# A minibinder interface on a PII-uridylyltransferase/glutamine-synthetase adenylyltransferase domain

The binder covers a mostly helical surface where exposed tyrosines and aliphatic side chains lie beside an acidic edge. This surface belongs to a PII-uridylyltransferase/glutamine-synthetase adenylyltransferase domain-containing protein from unclassified Deltaproteobacteria. All structures and effects described here are computed predictions that no experiment has checked.

Target sequence: MNLEECSNLPGWELVEKGICDLRDGRLTEHSWLVTCAVTRLRALGLEIPNAEAGSTEAELQLYRLLVSSEVSDPYYRYNSMLRRLVSFEQALEAVVWRERRAAASDRPELASVQSS

Starting binder, 69 residues: QSLYEIAAGMNLSKAQRWTIIMTMIEIVRAVDPDNPESDEEIHLRFMLLSDEKLEAEFRRLVRALERAQ

The two are predicted to dock like this:
């Protein structure tokens, strides 16, 4: 998966910002958002540095950060961000599976070995 | 993939947890219309549950909805 394919996906602007913040060691609303999905995003081919996979607190940390930053309606913003993250994950998954099916059609024998 | 199959997975992504929680809040409003908690308060309660407890609560709510219909 290359960055050009991601740039057209819904929600990429949030995910890209979160990856940049993680690379720089900044704990921001975007870094916590990406951490919420880090295991799945890595499995789909994104390179995501400095995020603890499986953190059960990332959801709460995102919410608490929004509350502390005094944004208008933090709960609405939290849900808006999560909805965009879900949209991005689904779009990325569709692209990855489309590419995997295309590769499997070209080389069916290799596709079986690849999944072992 | 149905929400039942997703909840049964046990290794939920946080995005899947969020989707399940949003559905659970809708069910709470349908089966417990007098609940004084805000959507935010309910969401925070569910957010603190493990994947296993979240699945159990989701199943409980779905059964309550079926009985209310």

Binder helix 3 lies along target L60, Y63, Y75 and Y78. From binder helix 2, R17 reaches target E59, and W18 meets target N79, L82, R83 and V86. The loop before helix 2 sets binder K14 against target C36, T56 and E59. Each candidate is compared with the working design, the best so far, which is initially the starting binder. Substitutions always refer to the binder.

## Helix 3, the loop and the acidic edge

With E40S+H43E+L48H, predicted binding weakens sharply. In the working design, helix 3 residues E40 and H43 hydrogen-bond to target Y63 and Y75 respectively, while L48 grazes target L60. The candidate cannot be placed reliably. Serine may be too short to reach the tyrosine, and glutamate lacks the ring that histidine rests against Y75.

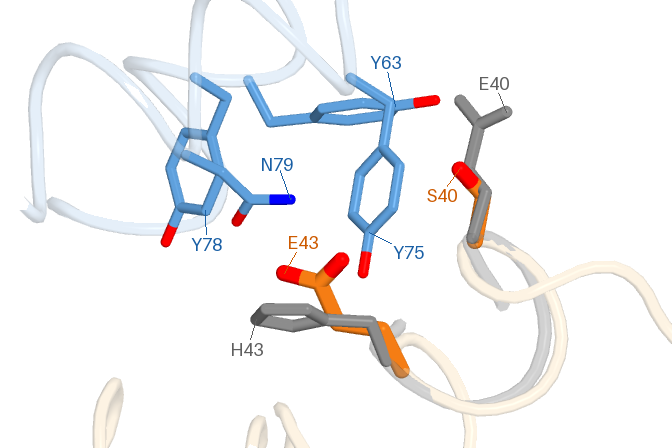
E40S and H43E near target Y63, Y75, Y78 and N79, with old side chains in gray, new ones in orange and target residues in blue. These views use one predicted model apiece and draw its polar contacts as dashes; a bond that most other predictions lack is treated as absent in the text.

Compared with the working design, K14D+T19V+L48I is predicted to bind far worse. The binder shifts, and none of the new side chains keeps a consistent contact, so the K14 interactions go along with the light touches of T19 on target V86 and L48 on target L60. Binder M22 and D39 also leave target N79 and Y75. Aspartate may be repelled by target E59, although the other substitutions could contribute.

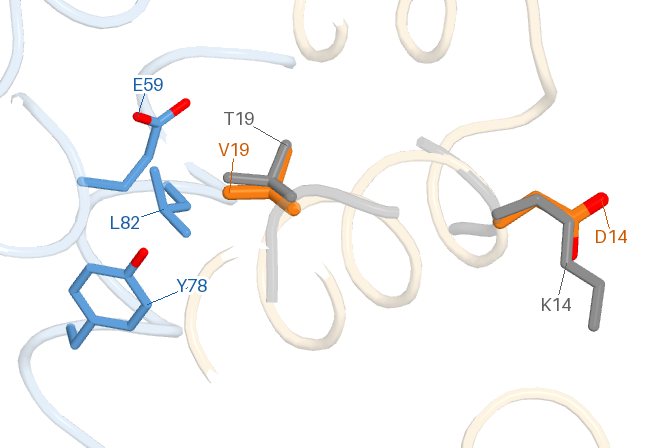
K14D and T19V with target E59, Y78 and L82.

The modeled complex suggests that R17Y+I25A+L44F greatly loosens binding. R17 had formed a salt bridge with target E59, L44 had rested on target Y63, and I25 of helix 2 had brushed target Y75. The binder now adopts a different pose in which all three positions are disengaged. Tyrosine cannot supply arginine's positive charge, which is one plausible cause.

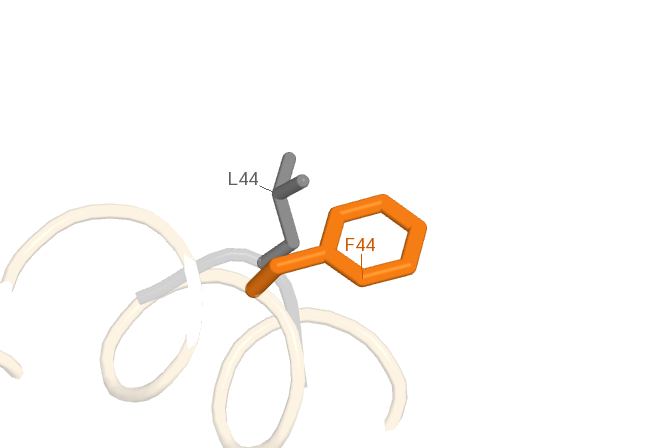
L44F, with no target residue close enough to be drawn.

## The tryptophan site and the tyrosine patch

The predicted effect of W18F+E40T is strongly unfavorable. W18 normally hydrogen-bonds to target N79 and spreads its ring across target L82, R83 and V86. Phenylalanine is smaller and has no hydrogen-bond donor, while threonine at 40 probably falls short of target Y63. No dependable complex emerges, and either change could be responsible.

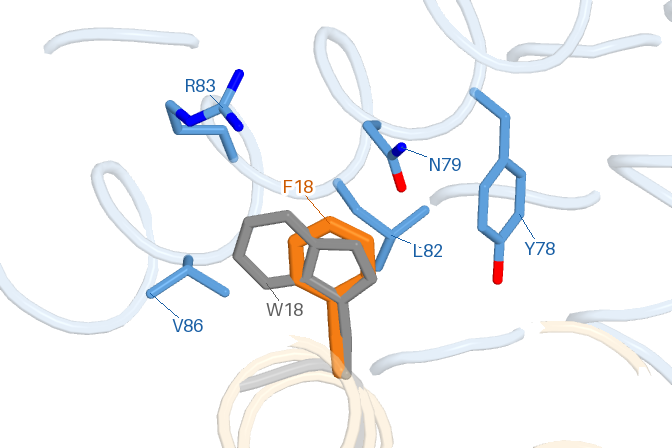
W18F among target Y78, N79, L82, R83 and V86.

With K14E+E40R+H43L, the modeled binder appears to hold the target much less tightly. Its placement is uncertain, so the explanation rests on the old contacts. Position 14 turns negative beside target E59, position 40 no longer has a carboxylate to accept a hydrogen bond from target Y63, and leucine at 43 cannot hydrogen-bond to target Y75.

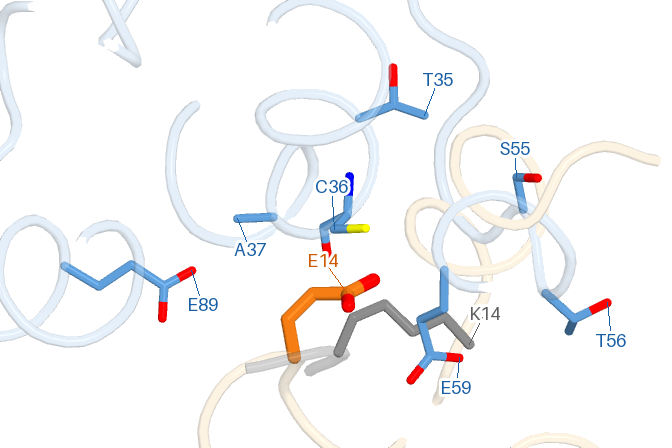
K14E near target C36, A37, T56 and E59.

Where A15R+E40F+L44D is introduced, predicted affinity drops steeply. Loop residue A15 had only skimmed target V86 and E89, whereas E40 and L44 both engaged target Y63. Phenylalanine removes the hydrogen bond to that tyrosine, and aspartate puts a charge where leucine covered its ring. These changes may outweigh any attraction between the new arginine and target E89, but the pose is too uncertain to tell.

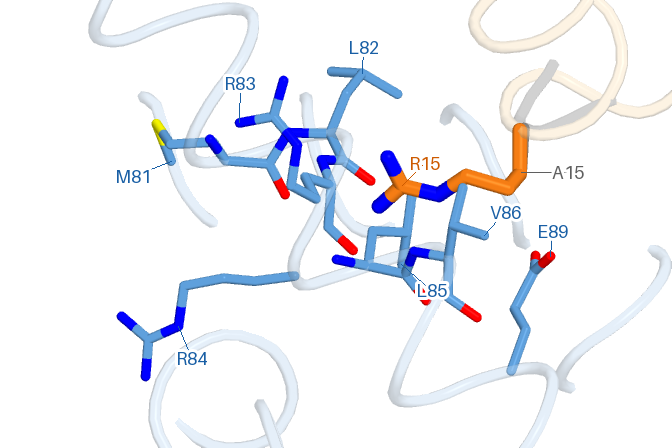
A15R near target L82, L85, V86 and E89.

With W18M+I25V+D39E, computed binding is much weaker, and the binder finds no well-defined position. Methionine offers neither the broad flat surface of W18 nor its donor for target N79. The conservative changes at 25 and 39 both affect residues bordering target Y75. Loss of the tryptophan is the most evident chemical cost, though it is not isolated.

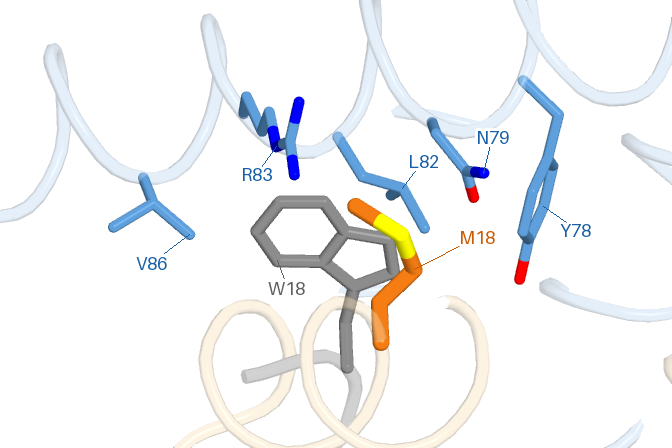
W18M beside target Y78, N79, L82, R83 and V86.

Set against the working design, S13Y+D39L+H43M is predicted to be far poorer. Loop residue S13 had made marginal contact with target R40 and E89, and D39 and H43 had both lain against target Y75. The new complex is unresolved. Making both neighbors of Y75 nonpolar sacrifices the histidine's hydrogen bond, and added hydrophobic surface apparently does not compensate.

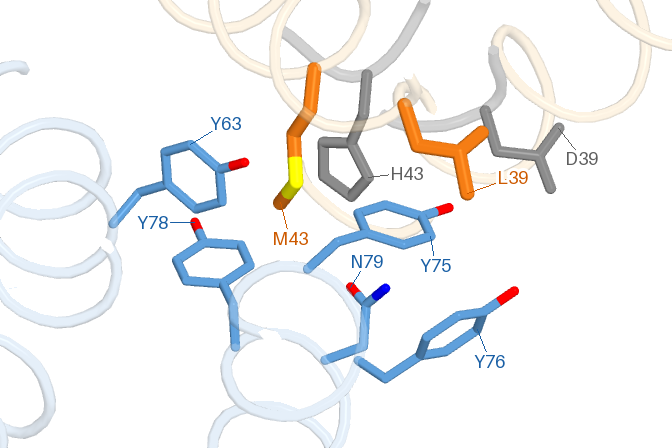
H43M and D39L near target Y63, Y75, Y78 and N79.

## Residues facing target E59 and N79

Modeling suggests that R17E+D39N+M47F loosens binding considerably, with no trustworthy pose. Glutamate at 17 replaces the salt-bridge partner of target E59 with a like charge. In helix 3, flexible M47 had fitted among target E59, L60 and Y78, where a rigid ring may be hard to accommodate. D39N also removes a charge beside target Y75.

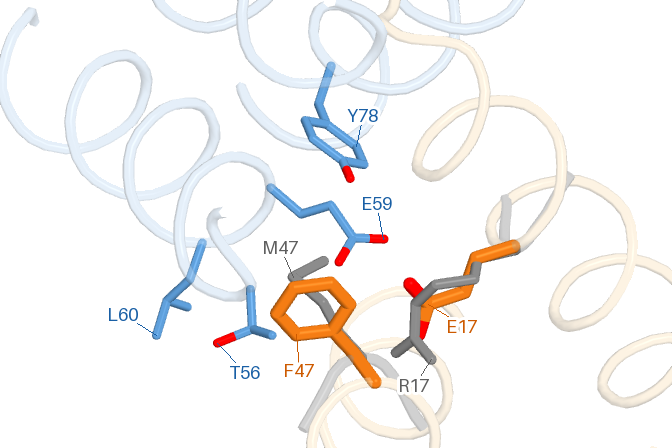
M47F and R17E with target T56, E59, L60 and Y78.

For K14N+R29H, the prediction is markedly unfavorable. Asparagine is shorter than the lysine that lay across target C36, T56 and E59, and it is uncharged. R29, in helix 2, had no persistent target contact, so any effect there is presumably indirect. The candidate's position is unreliable, and the contacts do not show which substitution matters.

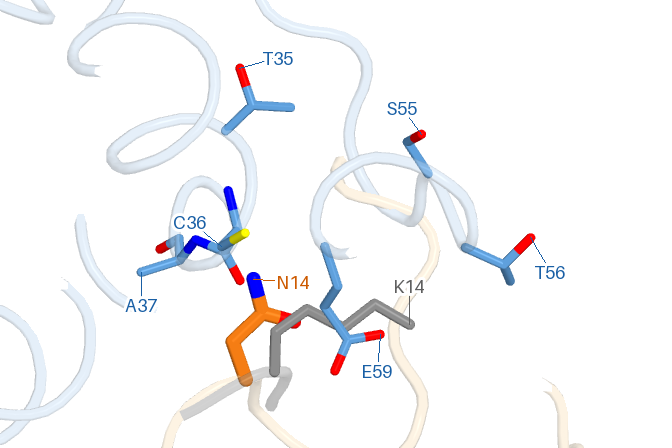
K14N near target C36, A37, T56 and E59.

With M22G+D39E, the binder is predicted to grip the target far less tightly and has no settled orientation. Glycine removes the side chain that rested on target N79 and may also destabilize helix 2. D39E lengthens a residue next to target Y75. It also appeared in an earlier weak candidate, but never alone.

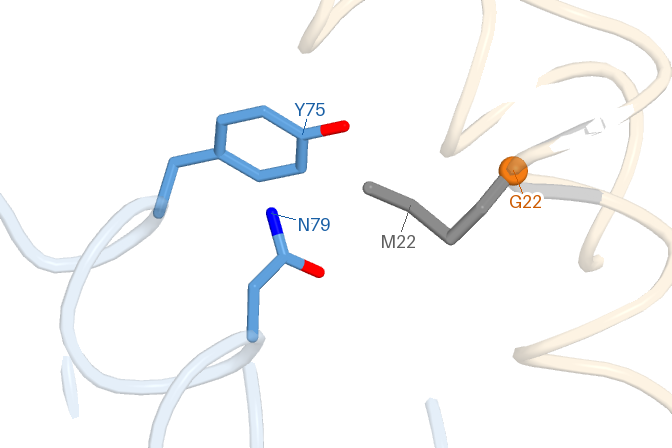
M22G beside target Y75 and N79.

## The loop before helix 2

Where K14N+Q16I is made, predicted affinity climbs. Position 14 exchanges its contacts with target C36, T56 and E59 for a backbone hydrogen bond to target R40. Q16 had no lasting contact, but isoleucine there settles against target A37 and V86, small nonpolar residues that suit a branched hydrocarbon side chain.

The pose shifts as well. Binder R17 gains contact with target T56, and W18 gains contact with target Y78 and a backbone hydrogen bond to target E59, while binder D39 eases away from target Y75. Because K14N fared poorly alongside R29H, the new hydrophobic contact is an attractive explanation, but neither substitution is tested alone. Both are carried into the working design.

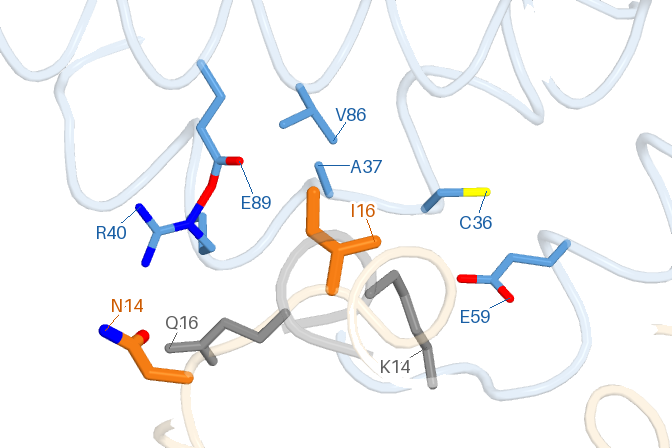
K14N and Q16I with target C36, A37, R40, E59, V86 and E89.

## Helices 2 and 3 along the tyrosines

With M22Y+M47L, modeled binding falls far below that of the new working design. M22 by now only skirts target N79, while M47 still sits among target E59, L60 and Y78. No credible pose is obtained. Both phenylalanine and leucine at 47 have appeared in weak candidates, consistent with a preference for a long unbranched chain, although the bulky tyrosine at 22 could also interfere.

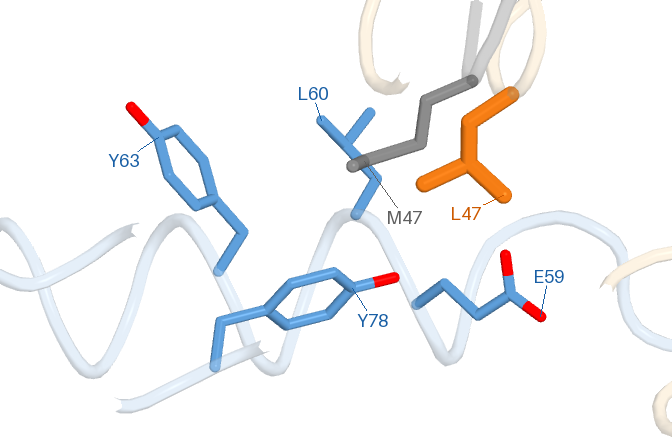
M47L among target E59, L60, Y63 and Y78.

Next to the working design, N14Q+D39A+E40P has much worse predicted binding, and its placement is doubtful. Proline removes the E40 hydrogen bond to target Y63 and may distort helix 3. D39 was only marginally in contact with target Y75. Glutamine at 14 might disturb the backbone hydrogen bond to target R40, but this remains unresolved.

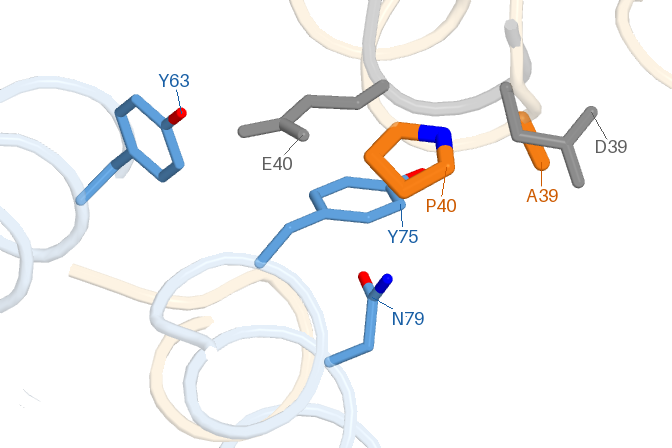
E40P and D39A near target Y63, Y75 and N79.

The model indicates that I25L+E40G substantially loosens binding, again without a defined complex. I25 merely brushed target Y75, whereas E40 lay against it and hydrogen-bonded to target Y63. Glycine can do neither and is a poor helix former. Every replacement of E40 so far accompanies a large predicted loss, suggesting that its reach and carboxylate matter.

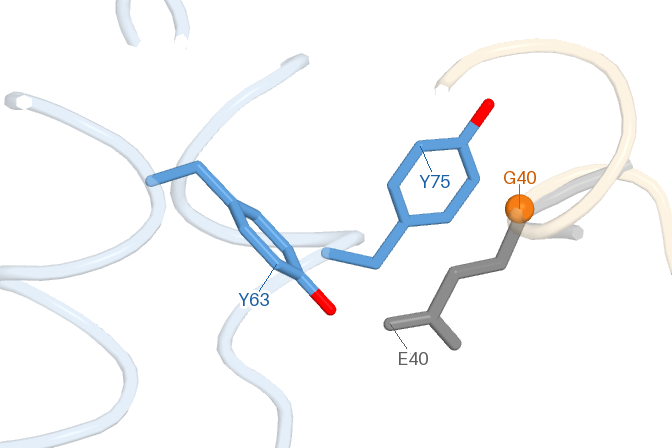
E40G beside target Y63 and Y75.

## The rim at target V86 and E89

The computed effect of A15L+T19E+A56S is favorable. Glutamate at 19 lies against target V86, which threonine had only grazed, but it also brings a like charge close to target E89. Position 15 in the loop and position 56 in binder helix 4 lack consistent target contact both before and after. The added contact with V86 may help, yet the contacts do not fully explain the gain. All three substitutions are retained.

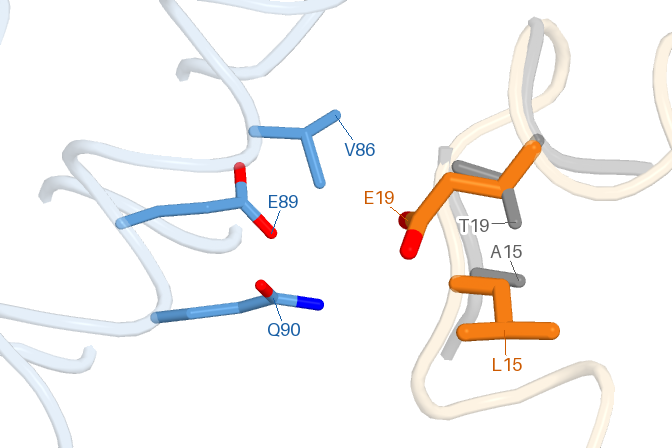
T19E and A15L near target V86, E89 and Q90.

## What the target wants from a binder

The best design carries K14N+A15L+Q16I+T19E+A56S. It is predicted to bind far better than the starting binder, and its interface is modeled with confidence.

Final binder: QSLYEIAAGMNLSNLIRWEIIMTMIEIVRAVDPDNPESDEEIHLRFMLLSDEKLESEFRRLVRALERAQ

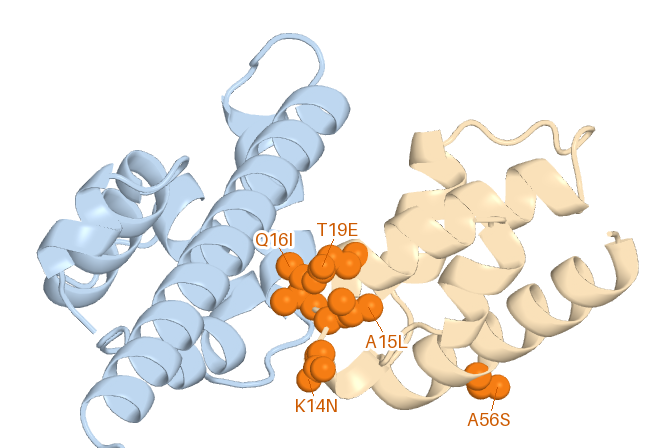
The final complex, with the target in pale blue, the binder in pale orange and side chains that differ from the start as orange spheres.

Since substitutions always come in groups, preferences at single positions are inferences. In binder helix 2, the predictions favor arginine at 17 to pair with target E59, and tryptophan at 18 to hydrogen-bond to target N79 while covering target Y78, L82, R83 and V86. They also favor a branched hydrophobic residue at loop position 16, against target A37 and V86. Glutamate at 19 is tolerated on V86 despite the nearby target E89.

In binder helix 3, the predictions favor glutamate at 40 and histidine at 43 as hydrogen-bond partners for target Y63 and Y75. Nonpolar residues complete this face, with leucine at 44 on target Y63, flexible methionine at 47 among target E59, L60 and Y78, and leucine at 48 on target L60.

The predictions argue against acidic residues at binder positions 14 and 17, smaller replacements for W18, glycine or proline in the contacting helices, and loss of the hydrogen bonds to the target tyrosines. Both predicted gains keep R17, W18 and helix 3 intact and include changes in the loop that precedes helix 2.